# Binder mutations against the TipAS antibiotic-recognition domain

The target is a bacterial TipAS antibiotic-recognition domain-containing protein.

Target sequence: MNFEKEVKERWGNTEAYAEFNEKTKDYSKERFADINAGLEYIFRDFAELMQSGAEPISAEAQALVKKLQEYITENYYTCTDEILKGLGQMYVADDRLKDNIDKYADGTAEFVSKAIRIYCE

Starting minibinder: SRRERELAAILAALQLAEFIVEELIESGELDEDDDDAIQEVAQEAFEERYEEFLEFLEEQEAAQQ

In silico complex, binder last:
């Protein structure tokens, strides 16, 4: 998908984008699709945990937040706690992100956002 | 830092673009084999939201000061 090429062309010269560019410069569109599928499995894991009755502060929920942070670090860029906090805020602030995350179970995005906030405290 | 807010906004906008493309393919509105159409949809979704995400995060940071 040439989408990633356009992102690199428009933001590739910024200091913020340099790490993302270096990590992803040789990724194929199939690689990006695989990475996105892995993110969706992590959100599915959050939904299943929430449905089992776990709270966002639980050891299991906190382990999933750590898994998410490590996954982003492995595949995109070093995901600091501040970056992760921002993502958690976005997951509930944007209706399309929230609705997609909630496709596995209603309330999943709020659960993830709360778990991230606790993790980053 | 501003760098961290920019990176968060970039990833959130990338995730959104991927979700929108998946949704349109699933509904049949977008052909999964039409790479040019997919690129256009993804790029528009990213561009529409990236600046809004960055502004939101910058407002949150300013409110903490």

All structures and binding outcomes here are computed predictions, with no measurements behind them.

## A8M/D35E

Computed binding goes down from the starting design. In binder helix 1, M8 keeps alanine's contact with target I83 and reaches G86, while E35 in helix 2 preserves the salt bridge to target K29. Binder S1 loses its backbone hydrogen bond to target E82, so methionine may displace the start of the helix.

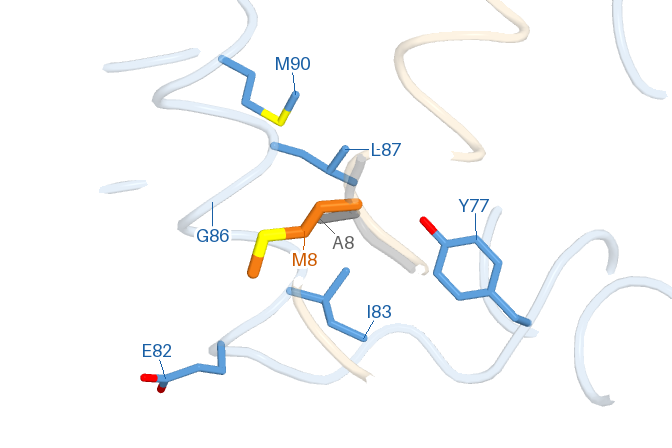
A8M near target I83 and G86, with the old side chain gray, the new one orange and target residues blue. Each close-up shows one of several predicted models, with close polar atoms joined by dashes; a bond that most other predictions lack is treated as absent in the text.

## E4D/A42F

Predicted binding is about the same, and the starting design stays. The shorter D4 still hydrogen-bonds to target T80. In helix 2, F42 loses alanine's contact with target F3 and finds no stable replacement.

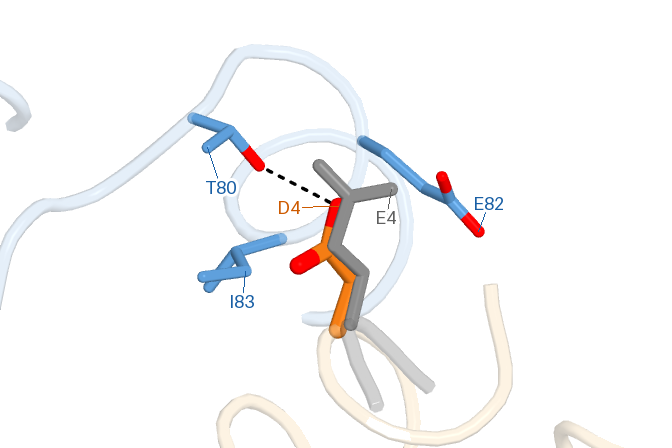
E4D beside target T80, E82 and I83.

## L14H/R49K

The modelled interaction gets stronger, making this the best design so far. In helix 1, L14 lies against target F3 and F20, whereas H14 meets target F20, F32 and Y76. K49 in helix 2 retains the salt bridge to target D94. A ring that suits this aromatic cluster is a plausible explanation, though neither mutation is tested alone.

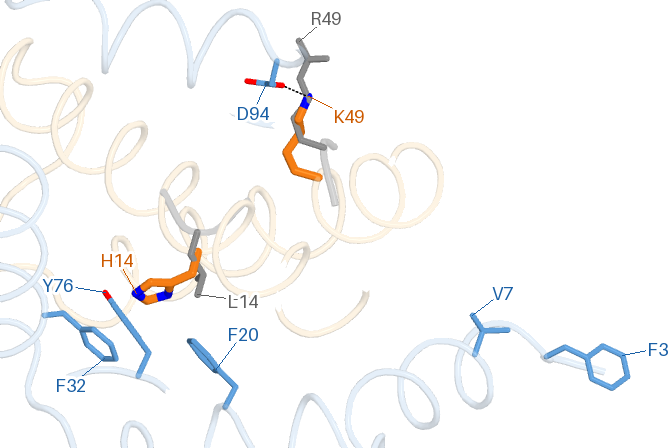
L14H and R49K with target F20, F32, Y76 and D94.

## E22N/F46L

This pair is predicted to destabilize the complex relative to the L14H/R49K design. N22 removes a negative charge near target E40 but hardly engages the surface. L46 only grazes target V7, replacing a phenylalanine with no lasting contact. These contacts do not clearly explain the decline.

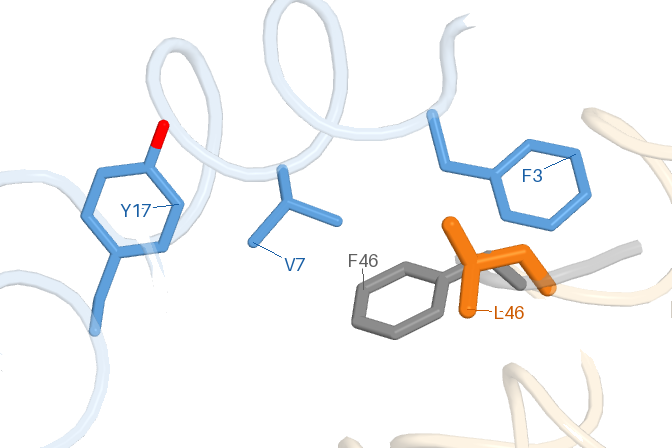
F46L near target F3, V7 and Y17.

## L7Y/Q15M/E22H/E51Y

Computed binding goes down sharply. Y7 adds a hydrogen bond to target E19, M15 adds contact with target Y91, and Y51 trades target W11 for a hydrogen bond to R10. H22 has no consistent partner. The apparent gains leave so large a loss unexplained.

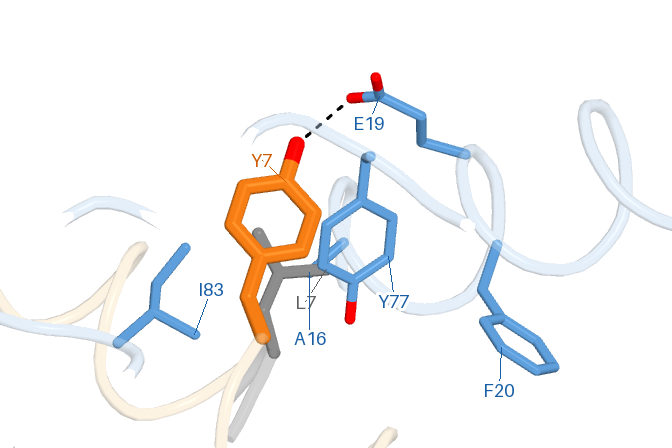
L7Y among target A16, E19, Y77 and I83.

## F19M/E23A/D35L/L57F

The modelled interaction gets much weaker. L35 forfeits the salt bridge to target K29, and A23 loses a faint contact with target R96. M19 adds target L97, while F57 covers target G86 and M90 as leucine does. Removing acids near positive target residues may contribute.

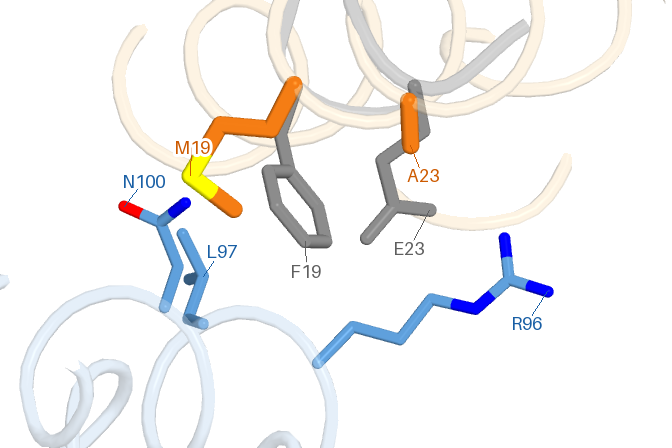
F19M and E23A near target R96, L97 and N100.

## E4D/A12G/F19Y

Together these mutations are predicted to stabilize the complex, and all are carried forward. Y19 in helix 1 rests against target R96, L97 and N100, where phenylalanine meets only N100. G12 gives up most of alanine's contact with target M90, and D4 keeps the bond to target T80. Broader packing by tyrosine or room made by glycine could be responsible.

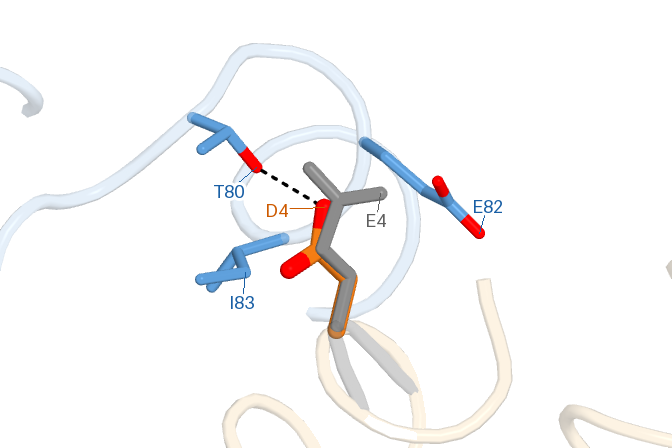
E4D with target T80, E82 and I83.

## E18R/F46R

Computed binding holds roughly level, so the pair is not adopted. Replacing a loosely engaged glutamate in helix 1, R18 forms a hydrogen bond to target N36 and a salt bridge to E40. Binder Y19 also gains a bond to target E40. R46 loses phenylalanine's packing against target F3 and W11, which may offset the gains.

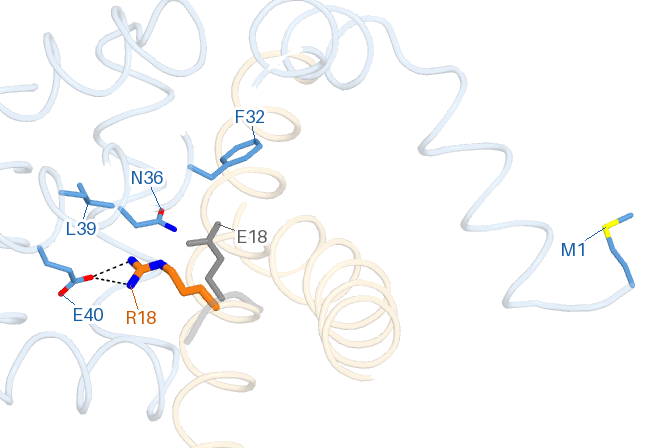
E18R near target F32, N36 and E40.

## D4E/E18I/A42L/F46I

This variant weakens the modelled interaction. E4 keeps aspartate's partners and I18 settles against target N36. In helix 2, however, L42 loses target M1, and I46 loses target F3 and W11. The added hydrophobic bulk at position 42 appears to buy nothing.

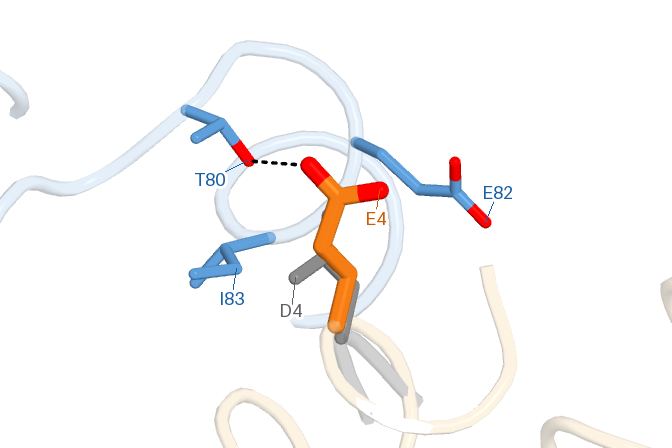
D4E beside target T80, E82 and I83.

## D4A/E6Q/A8I

A large drop in computed binding follows. A4 cannot make aspartate's hydrogen bond to target T80 and also leaves I83, while Q6 stays against target A16. I8 extends alanine's contacts to target L87 and M90, but a branched side chain facing target G86 may crowd a place where the helices approach closely.

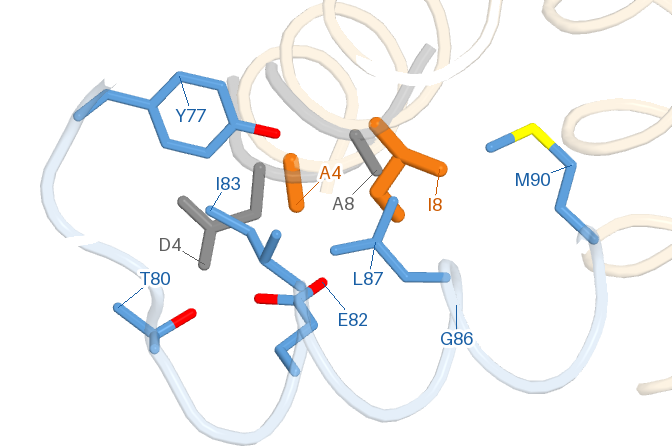
A8I and D4A with target T80, I83, G86, L87 and M90.

## L16M/E23M/E47Y

The complex is predicted to be less stable. M16 in helix 1 keeps leucine's neighbours, target D94, R96 and L97. Y47 builds a marginal contact into packing against target E6, V7 and W11. M23 gives up the salt bridge to target R96, a loss the new packing may not repay.

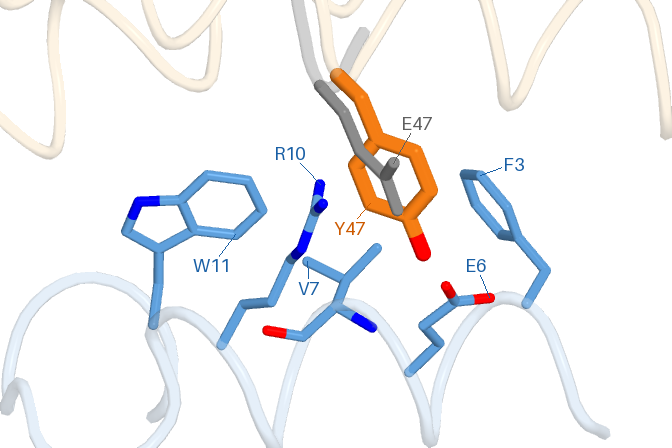
E47Y near target E6, V7 and W11.

## D35S/Y50F/F53I/L57N

Computed binding falls steeply, and the binder cannot be placed reliably, so its new contacts are unknown. In the best design so far, D35 pairs with target K29, Y50 meets target W11, and F53 and L57 both cover target M90. Shrinking F53 and making L57 polar plausibly undermines this hydrophobic face of helix 2.

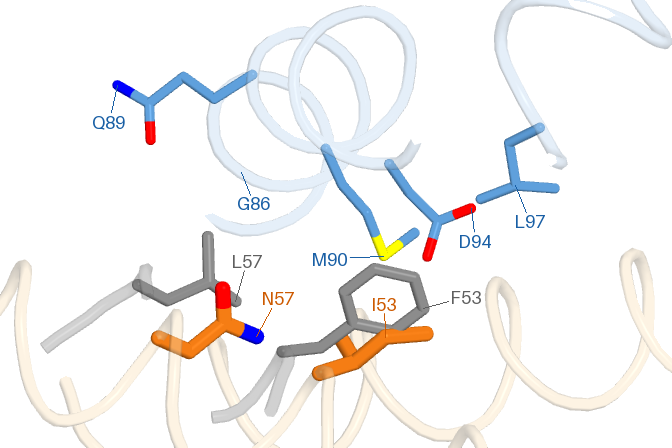
F53I and L57N with target G86, M90 and L97.

## E51R/L57F

The modelled interaction gets weaker. R51 puts a positive charge near target R10, where glutamate has no regular partner. F57 again brings more bulk to target G86 and M90 without reaching anything new. Either repulsion or crowding could account for the result.

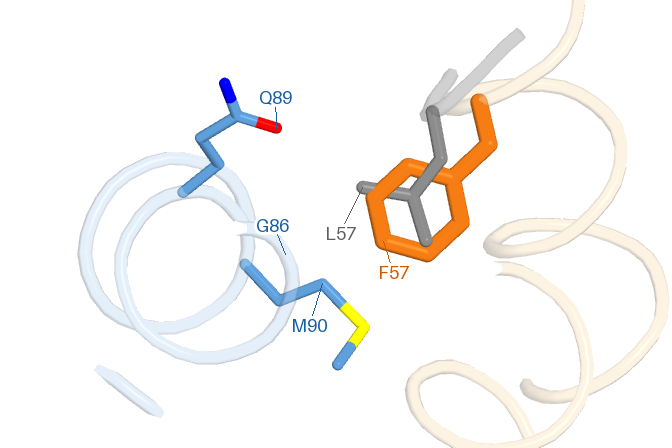
L57F near target G86, Q89 and M90.

## L11Q/L16F

These mutations are predicted to destabilize the complex greatly. L11 in helix 1 occupies a pocket of target I72, Y76, Y77 and L87. Q11 hydrogen-bonds to target Y77 but loses I72, and burying its amide is probably costly. F16 also loses leucine's contact with target L97, so both may contribute.

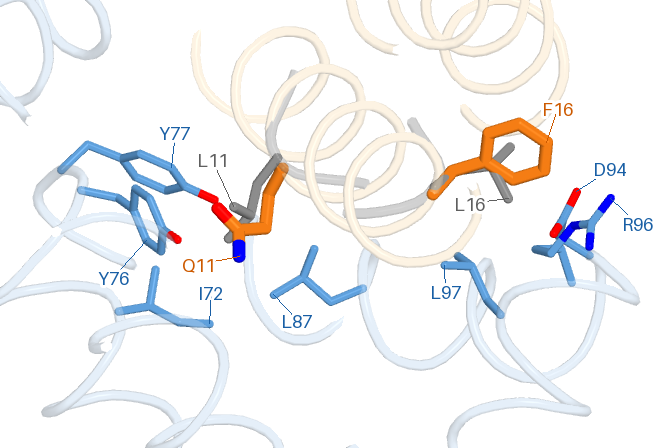
L11Q and L16F with target I72, Y76, Y77, L87 and L97.

## L7K/L16A/E18R/F46R

Computed binding goes up, and this becomes the best design so far. K7 in helix 1 turns leucine's contact with target E19 into a salt bridge while still lying along target Y77 and I83. A16 withdraws from target D94 and R96 but keeps L97. R18 again engages target N36 and E40, and R46 loses target F3 and W11.

Because E18R/F46R alone makes little difference on the same design, the gain appears to need L7K, L16A or both, possibly in cooperation with the arginines.

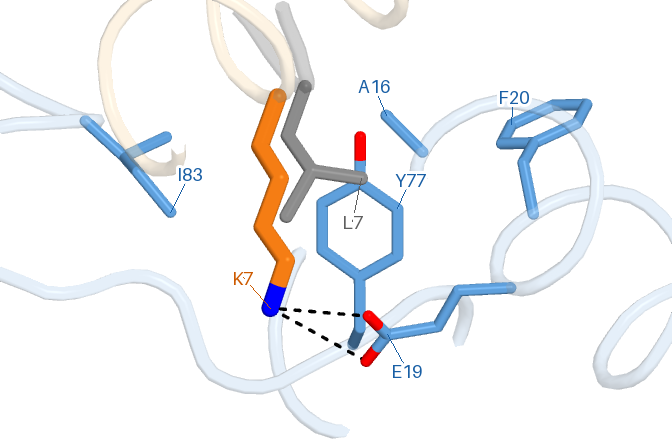
L7K among target E19, Y77 and I83.

## D4K/A8I/R18N/Y19K

The modelled interaction becomes far weaker. K4 replaces a like-charge pairing with a salt bridge to target E82, but sacrifices the hydrogen bond to T80. N18 and K19 both lose their links to target E40, and I8 again adds bulk near target G86. One new charge pair seems unable to compensate.

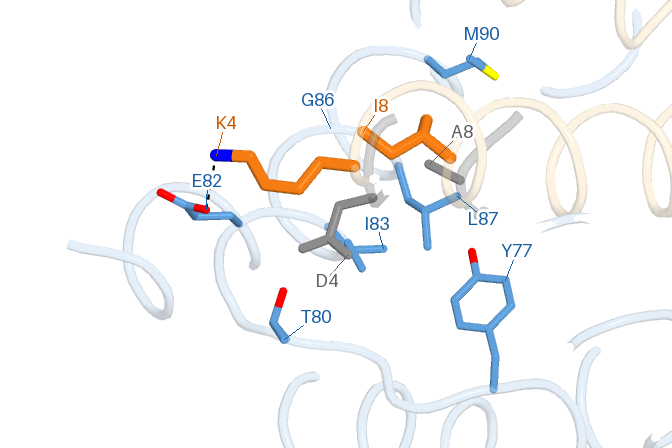
A8I and D4K with target T80, E82, I83 and G86.

## Y19F/L54K/F56L

Computed binding goes down. F19 retains target R96, L97 and N100 but lacks the hydroxyl that bonds to E40. In helix 2, the smaller L56 loses target Q89, while position 54 has no persistent contact before or after. Both losses are plausible causes.

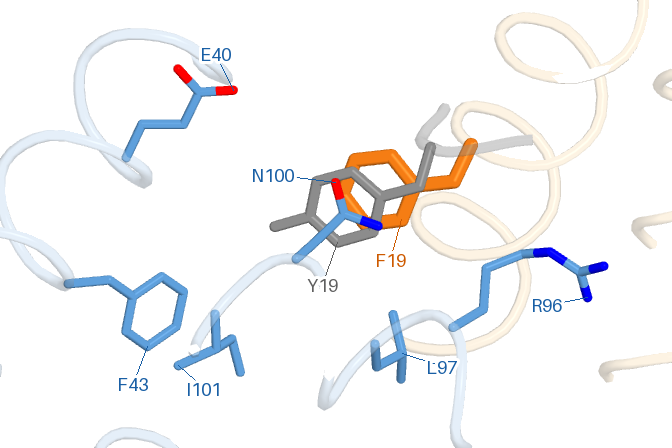
Y19F near target E40, R96, L97 and N100.

## D4E/K7L/H14L/Y19F

Restoring these starting residues is predicted to destabilize the complex. E4 still bonds to target T80, but L7 loses the salt bridge to target E19, L14 loses target F32 and the hydrogen bond to Y76, and F19 loses target E40 and R96. This suggests value in side chains that both pack and make a polar bond.

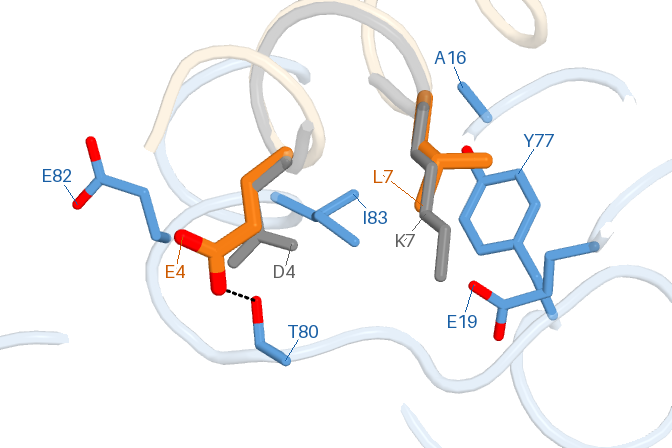
K7L and D4E with target E19, Y77, T80 and E82.

## E4D/L7K/A12G/L14H/L16A/E18R/F19Y/F46R/R49K

The best design overall carries these accumulated mutations. Its computed binding is far stronger than that of the start, and its interface is predicted with confidence.

Final sequence: SRRDREKAAILGAHQAARYIVEELIESGELDEDDDDAIQEVAQEAREEKYEEFLEFLEEQEAAQQ

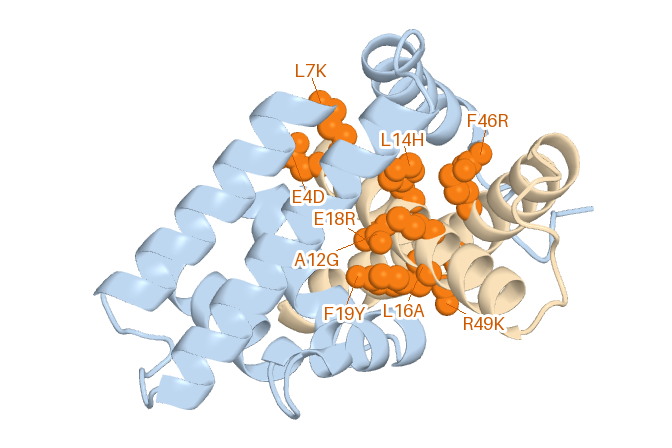
The final complex, with the target pale blue, the binder pale orange and side chains that differ from the start as orange spheres.

The predictions favor a first helix that surrounds hydrophobic packing with well-placed polar groups. Binder L11 fills the pocket at target I72 and L87. Around it, the preferred residues are an acid at 4 bonding to target T80, lysine at 7 reaching target E19, and histidine at 14 among target F20, F32 and Y76. Arginine at 18 and tyrosine at 19 share target E40. On helix 2, F53, F56 and L57 cover the area around target M90. Binder E23, D35 and K49 pair with target R96, K29 and D94, respectively.

The predictions favor small residues at binder positions 8 and 16, and disfavor variants that make 11 polar, enlarge 57, disrupt the hydrophobic face of helix 2, or remove the acids at 4, 23 or 35. Every variant combines mutations, so these preferences for individual positions remain inferences.